# Editing a minibinder against a T9SS sorting domain protein

The target is a T9SS type A sorting domain-containing protein from Ignavibacteria.

Target sequence: MNQPYSGSSYCSDHLGVLTYLKDGVLDVDAESSVYPDEFKLFQNYPNPFNPETMIEYTVPSIVSNITAFVQLKVYDSLGNEIATLVNEDKSAGNYEVRFDGTSLPSGIYFYKLIAGNYSETKKMMLIK

Starting binder sequence: GSIVFTGKDGDNPLELTITFEEDDTYEATFEITYNGKTYEATAELEKDDDDDDETESKIYNKAIKTAREIVKAIIAANQ

Folding the sequences together gives this model.
């Protein structure tokens, strides 16, 4: 089978066709991309914090002008959601969000980055 | 759920959906709609059996990297 094709007439779950397309294209040198290539959640800083901290995360690039729906949520040690810091479509890039714990008691909190099935959770410590 | 990316390449609408097999998170299905045309592929993601056993987030990021290559190839083929 040596039939390359675009896809308008081909609806298949066979990777071989798409792999053939990729192999038929020249080896792509690593494009100099300023955009991240994966979702990533970073440890907050400062940690421990009082009363503010910064949370950094990345949203990967697929191609320009494409977005993913991203959420960043904060939970207390009992698992109750206490804040949503991000809840919107995000383009590729590095992001920082401030979390203000002024009204919260000292303790351990968790923050979770979510995009569809992707999720990553880290903990942070508020010490007043 | 799935990982979904939506938007455009220039003025051409683009949607990418990555779905993972229920019994094998290392098998992913990619559905791409580009300017009204639909493309599908399935791939087995490469296991990275390093010292820290792989979290689901790392597996999902591998699928995203594979999807990026597929989408770029589709766009190039339609230029």
């Amino acid at each position: 089978m040596n039939q390359p094709y675009s896809g308008s007439s081909y609806c298949s779950d066979h990777l071989g066709v798409l792999t053939y397309l990729k192999d038929g294209v020249l080896d792509v040198d690593a494009e100099s991309s300023v955009y991240p290539d994966e979702f990533k959640l970073f440890q907050n800083y400062p940690n421990p914090f009082n009363p503010e901290t910064m949370i950094e995360y990345t949203v990967p690039s697929i191609v320009s002008n494409i977005t993913a729906f991203v959420q960043l949520k904060v939970y207390d040690s009992l698992g109750n959601e206490i804040a949503t810091l991000v809840n919107e479509d995000k383009s590729a890039g590095n992001y920082e969000v401030r979390f203000d714990g002024t009204s919260l008691p000292s303790g351990i909190y968790f923050y979770k980055l979510i995009a569809g099935n992707y999720s990553e959770t880290k903990k942070m410590m508020l010490i007043k | 759920g799935s990982i979904v990316f939506t938007g455009k390449d220039g003025d051409n609408p683009l949607e990418l959906t990555i779905t993972f097999e229920e019994d094998d998170t290392y098998e992913a299905t990619f559905e791409i709609t580009y300017n009204g045309k639909t493309y599908e592929a399935t791939a087995e993601l490469e296991k990275d059996d390093d010292d820290d056993d792989e979290t689901e987030s790392k597996i999902y990021n591998k699928a995203i990297k594979t999807a990026r290559e597929i989408v770029k190839a589709i766009i190039a083929a339609n230029q």

Every structure here, and every gain, loss or lack of change, is computed rather than measured.

## Mutant 1: Tyr60Arg

Q: What does Tyr60Arg, in the binder's helix, do to the starting design?

A: It is predicted to leave binding about the same and is not kept. Tyrosine lies against target Asn117 and Tyr118, whereas arginine retains only Tyr118. The binder shifts, and new contacts may compensate: its Ile3, Phe20 and Lys65 meet target Tyr118, Asn117 and Asp37, respectively.

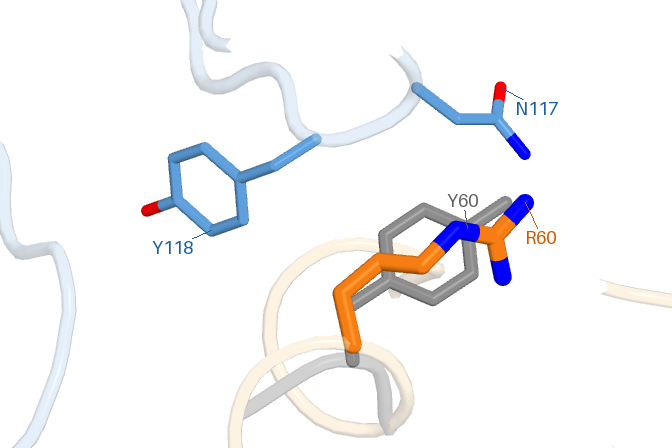
Tyr60Arg is shown with the old side chain gray, the new one orange, and target Asn117 and Tyr118 blue. In every panel, a dashed line is a polar contact in that particular model; some don't hold up in repeat predictions, and the text doesn't count them.

## Mutant 2: Ser2His and Ile64Met

Q: How does the binder fare with Ser2His in its opening loop and Ile64Met in its helix?

A: The pair is predicted to impair binding severely and is dropped. Ser2 only grazes target Gly116 and Asn117, while Ile64 rests on target Phe39 and Pro60. The mutant cannot be placed reliably, so its contacts are unknown. Longer methionine may fit that hydrophobic patch poorly, but either edit could be responsible.

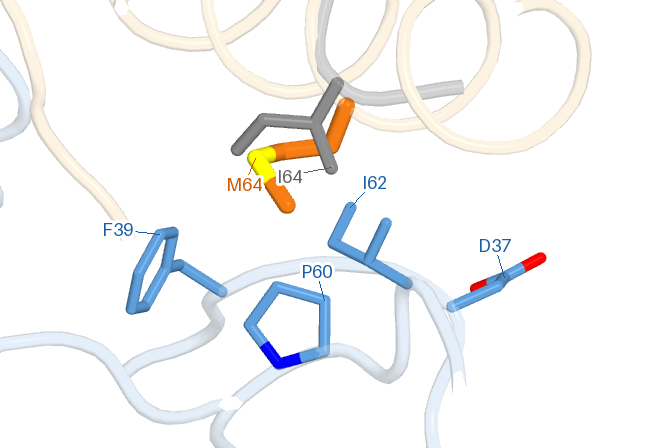
Ile64Met is overlaid on the earlier pose, with target Asp37, Phe39, Pro60 and Ile62.

## Mutant 3: Ser2Pro

Q: What follows from Ser2Pro in the binder's opening loop?

A: This edit is predicted to improve binding, giving the best design so far. Like serine, proline merely brushes target Gly116 and Asn117. However, the binder moves: its Gly1 now hydrogen-bonds backbone to backbone with target Asn117, its Phe20 meets that residue, and its Lys65 forms a salt bridge with target Glu38. Proline's restricted backbone may favor this arrangement.

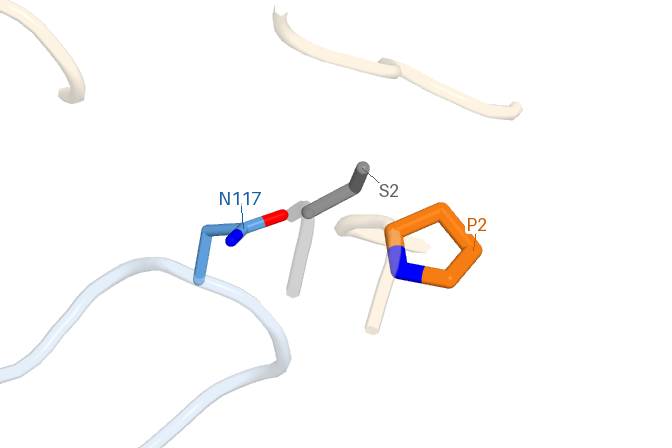
Ser2Pro appears beside target Asn117.

## Mutant 4: Tyr60Trp and Asn61Lys

Q: What happens with Tyr60Trp and Asn61Lys, neighbors in the binder's helix?

A: Together they are predicted to destabilize the complex greatly, and neither is kept. Tryptophan still touches target Asn117 and Tyr118. Lysine stays against target Glu38 but lacks asparagine's hydrogen bond to the target's Phe39 backbone. The shifted binder gains a contact between its Glu69 and target Leu26, but loses its Phe20 and Ser57 contacts and its Lys65 salt bridge. These losses probably outweigh the gain.

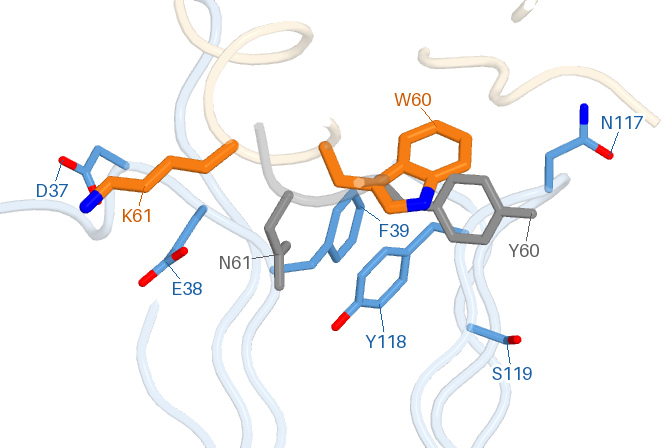
Tyr60Trp and Asn61Lys are drawn with target residues including Glu38, Phe39, Asn117 and Tyr118.

## Mutant 5: Glu44Ile and Tyr60Phe

Q: What is the effect of Glu44Ile in the binder's fourth strand with Tyr60Phe in its helix?

A: They are predicted to impair binding sharply and are discarded. Glu44 has no lasting target contact, and isoleucine just grazes target Tyr10. Phenylalanine lacks tyrosine's hydroxyl but still meets target Asn117 and Tyr118. The binder moves and its Lys65 salt bridge disappears, which may contribute.

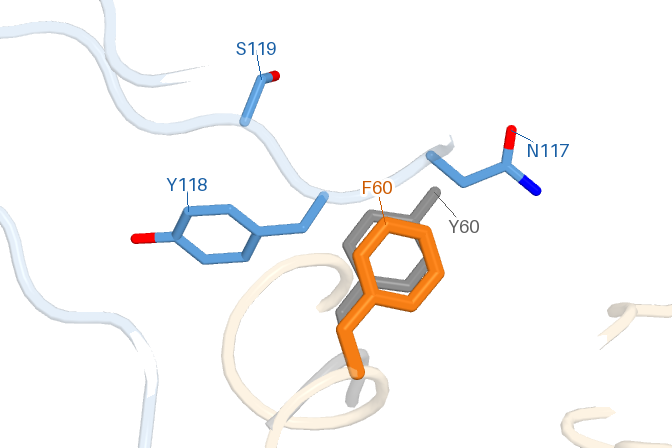
Tyr60Phe is shown with target Asn117, Tyr118 and Ser119.

## Mutant 6: Asn78Met

Q: How does Asn78Met, at the end of the binder's helix, affect the complex?

A: Predicted stability is essentially unchanged, so the edit is left out. Neither side chain steadily engages the target. A shift brings binder Glu46 against target Ser6, without evident benefit.

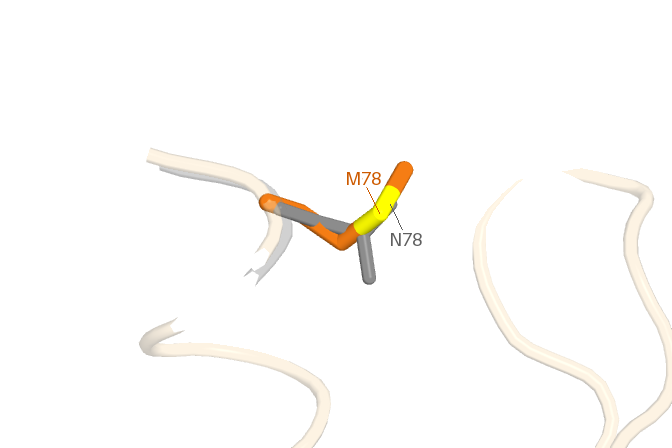
Asn78Met is shown with the old binder overlaid on the new pose and no target residue close enough to draw.

## Mutant 7: Leu16Trp and Glu40Arg

Q: What comes of Leu16Trp and Glu40Arg, in the binder's second and fourth strands?

A: The combination is predicted to destabilize the complex severely and is dropped. Leu16 sits against target Ile62, while Glu40 has no regular partner. No reliable placement emerges for the mutant. Bulky tryptophan may crowd the hydrophobic contact, though the charge reversal could also matter.

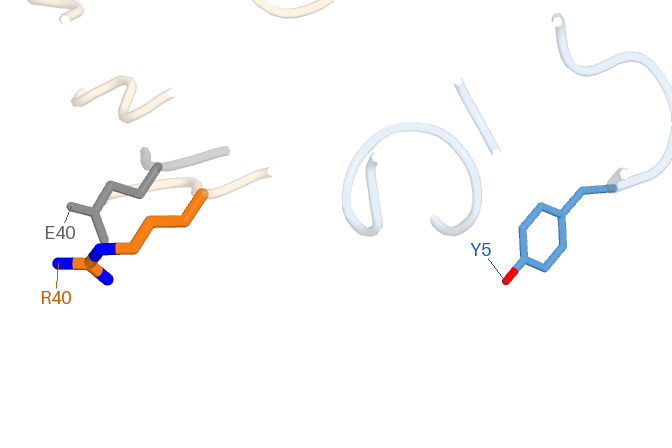
Glu40Arg appears with target Tyr5.

## Mutant 8: Glu44Gln and Tyr60Phe

Q: What if Glu44Gln, in the binder's fourth strand, accompanies the helix edit Tyr60Phe?

A: This pairing is predicted to impair binding and is not retained. Neither residue at position 44 holds a target contact, and phenylalanine remains on target Asn117 and Tyr118. The binder loses its Phe20 contact and Lys65 salt bridge. The decline is smaller than in mutant 5, suggesting that glutamine is better tolerated than isoleucine here, but Tyr60Phe's own effect is not isolated.

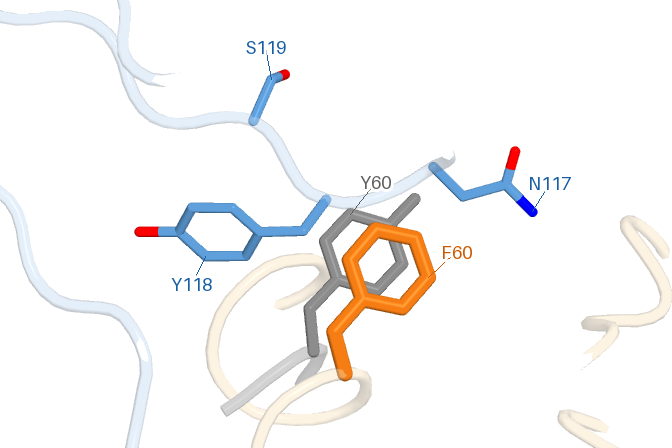
Target Asn117, Tyr118 and Ser119 are drawn with Tyr60Phe.

## Mutant 9: Phe5Met and Glu46Asp

Q: How does the binder respond to Phe5Met in its first strand and Glu46Asp in a loop?

A: The edits are predicted to impair binding greatly, so both are dropped. Phe5 nestles among target Phe39, Pro60, Ile62, Ile66 and Ala68. Methionine adds target Thr67 but loses Phe39 and Pro60, and the shifted binder loses its Lys65 salt bridge. Binder position 46 has no steady contact either way, so the missing ring is the likelier cause.

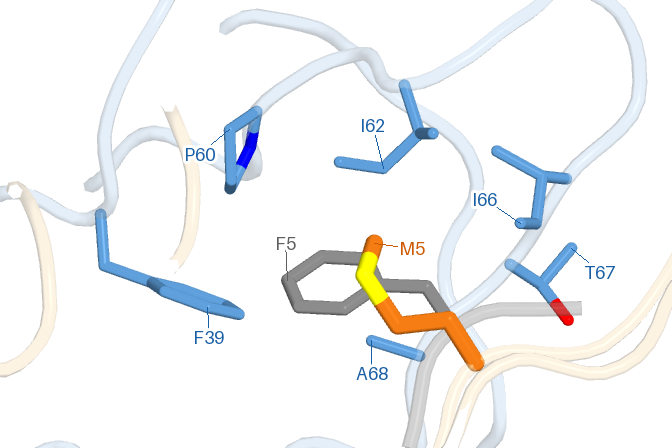
Phe5Met is shown with target Phe39, Pro60, Ile62, Ile66, Thr67 and Ala68.

## Mutant 10: Lys8Asn and Tyr60Arg

Q: What results from Lys8Asn in a binder loop together with Tyr60Arg in the helix?

A: The pair is predicted to stabilize the complex and joins Ser2Pro in the best design so far. Asn8 preserves the backbone hydrogen bond to target Asn65. Arg60 lies against target Asn117 and Tyr118, as tyrosine does, and adds hydrogen bonds to Asn117's backbone and side chain. As the binder shifts, its Ile3 meets both residues and its Ile18 backbone bonds to Asn117.

Arginine's reach and hydrogen-bond donors may suit this polar site. Yet Tyr60Arg alone is neutral in the starting design, so the gain may depend on Pro2 or Asn8.

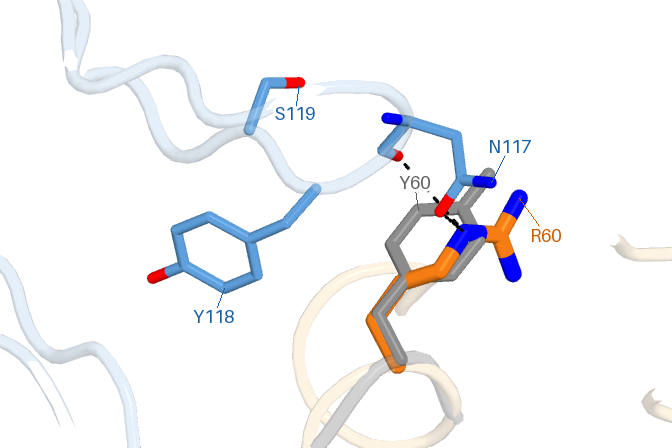
Tyr60Arg appears with target Asn117, Tyr118 and Ser119.

## Mutant 11: Ile3Met and Ile64Val

Q: What do Ile3Met in the binder's first strand and Ile64Val in its helix do?

A: They are predicted to improve binding, and both enter the best design so far. Methionine keeps isoleucine's contacts with target Asn117 and Tyr118 and also reaches target Phe39. The smaller valine still covers target Phe39 and Pro60. Binder Val71 and Ile75 gain contact with target Val63, although binder Gly1 and Arg60 each lose a hydrogen bond to Asn117. Better hydrophobic packing may explain the gain, which belongs to the edits jointly.

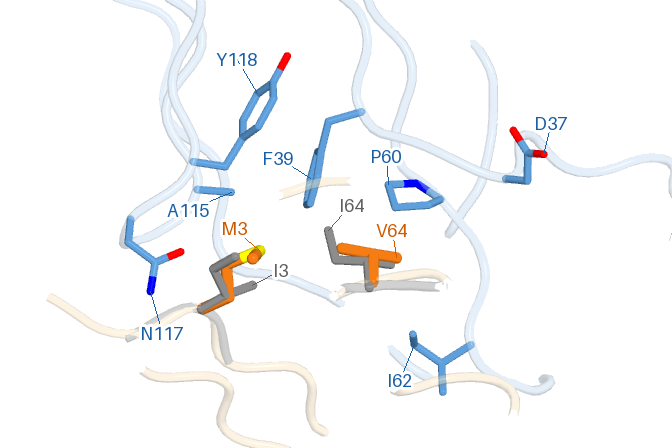
Ile3Met and Ile64Val are shown near target Phe39, Pro60, Asn117 and Tyr118, with the old binder overlaid on the new pose.

## Mutant 12: Phe5Tyr and Thr42Ile

Q: How do Phe5Tyr and Thr42Ile, in the binder's first and fourth strands, fare?

A: They are predicted to destabilize the complex greatly and are discarded. Tyrosine hydrogen-bonds to the target's Pro60 backbone and touches Thr67, but gives up Phe39. Binder Met3 also loses target Tyr118. Binder position 42, previously unengaged, gains a backbone hydrogen bond with target Tyr10. The added bonds may not repay the cost of putting a hydroxyl in a hydrophobic site.

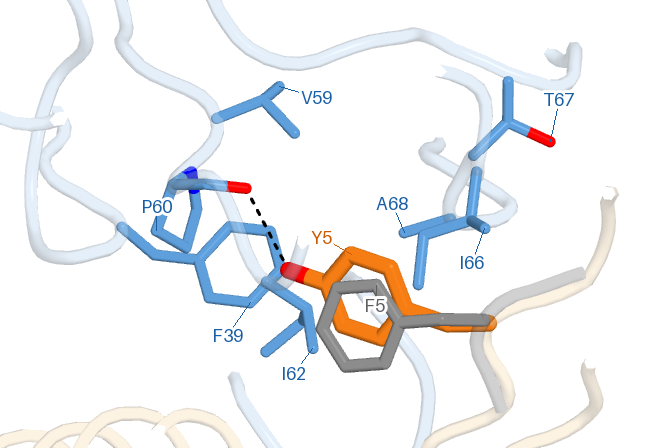
Phe5Tyr is drawn with target residues including Phe39, Pro60, Ile62 and Ile66.

## Mutant 13: Phe5Met and Arg60Asn

Q: What happens with Phe5Met in the binder's first strand and Arg60Asn in its helix?

A: This combination is predicted to impair binding severely and is not kept. Methionine again loses target Phe39. Asparagine preserves arginine's contacts and adds a hydrogen bond to the target's Tyr118 backbone. Binder Gly1, Asn8 and Asn61 gain interactions, while Met3, Thr6 and Ile75 lose some. The parallel with mutant 9 points toward the lost ring, without proving it responsible.

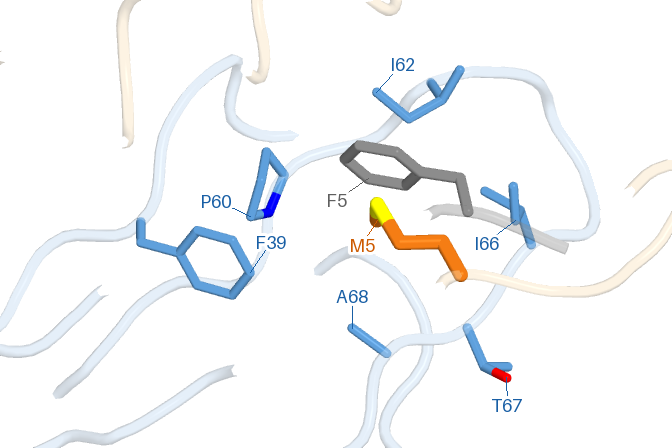
Phe5Met appears with target Phe39, Pro60, Ile62, Ile66, Thr67 and Ala68.

## Mutant 14: Glu15Ser and Ser57Pro

Q: What is the effect of Glu15Ser in the binder's second strand and Ser57Pro in its helix?

A: Little change in binding is predicted, and neither is adopted. Position 15 has no steady contact before or after, and proline rests on target Tyr118 as serine does.

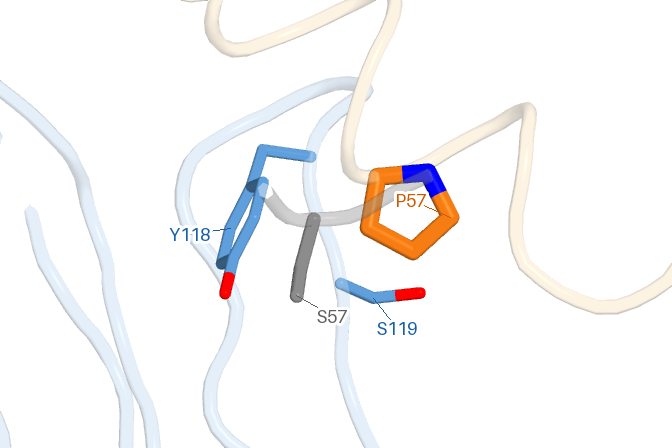
Ser57Pro is shown with target Tyr118 and Ser119.

## Mutant 15: Glu21Asp and Asp52Glu

Q: What follows from Glu21Asp and Asp52Glu, both in binder loops?

A: The complex is predicted to be about as stable, so the best design so far stands. Both edits preserve negative charge, and although the binder shifts, neither position steadily engages the target before or after.

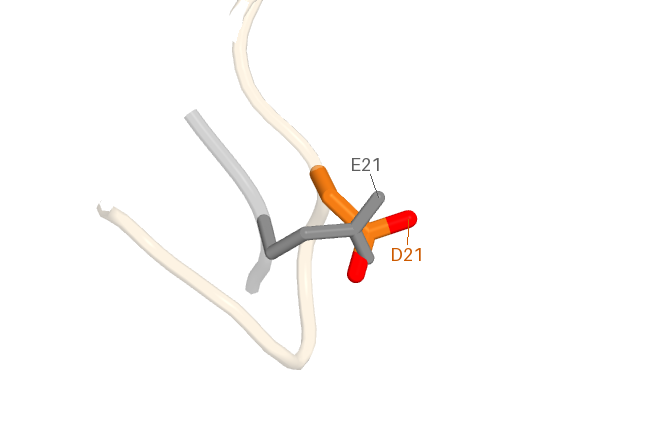
Glu21Asp is shown with no target residue close enough to draw.

## Mutant 16: Glu40Gln

Q: How does Glu40Gln, in the binder's fourth strand, affect binding?

A: The predicted effect is neutral, and the edit is not kept. The binder shifts, trading a faint touch on target Cys11 for one on target Tyr10. This peripheral charge appears to matter little.

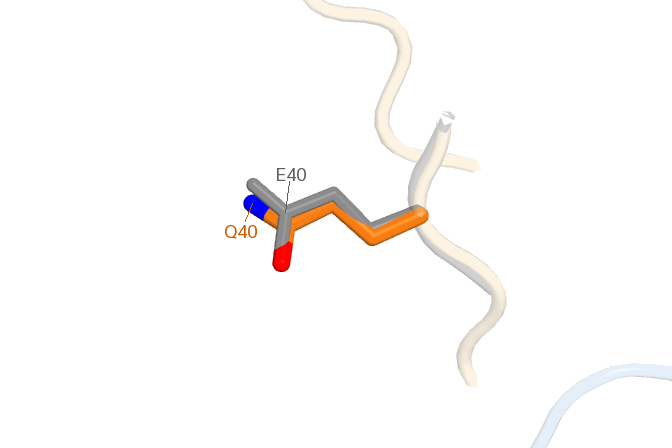
Glu40Gln is shown with the old binder overlaid on the new pose and no target residue near enough to draw.

## The resulting design

The overall best is mutant 11, carrying Ser2Pro, Ile3Met, Lys8Asn, Tyr60Arg and Ile64Val. Together these edits are predicted to improve binding greatly over the start, with a confidently modelled interface.

Final binder sequence: GPMVFTGNDGDNPLELTITFEEDDTYEATFEITYNGKTYEATAELEKDDDDDDETESKIRNKAVKTAREIVKAIIAANQ

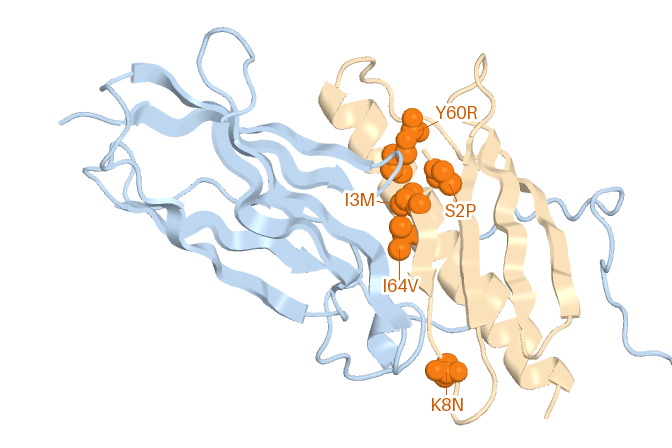
The final complex shows the target in pale blue, the binder in pale orange and the changed side chains as orange spheres.

## What this target wants from a binder

The predictions favor a hydrophobic center, with binder Phe5 against target Phe39, Ile62, Ile66 and Ala68. Around it, flexible Met3 and compact Val64 share target Phe39, while the binder's aliphatic Leu14, Leu16, Val71 and Ile75 cover target Ile62, Val63 and Ile66.

At the edges, they favor binder Pro2 and, in its company with Asn8, Arg60 against target Asn117 and Tyr118. The backbones of binder Thr6 and Asn8 pair with target Thr67 and Asn65. In the helix, polar Asn61 and Arg68 hydrogen-bond to the target's backbone, while positive Lys65 and Lys72 form salt bridges with target Glu38 and Glu31.

The predictions argue against replacing binder Phe5, enlarging Leu16, lengthening residue 64, or losing the Asn61 hydrogen bond or Lys65 salt bridge, although each warning rests on paired edits. They favor keeping the hydrophobic center intact over adding hydrogen bonds at its expense.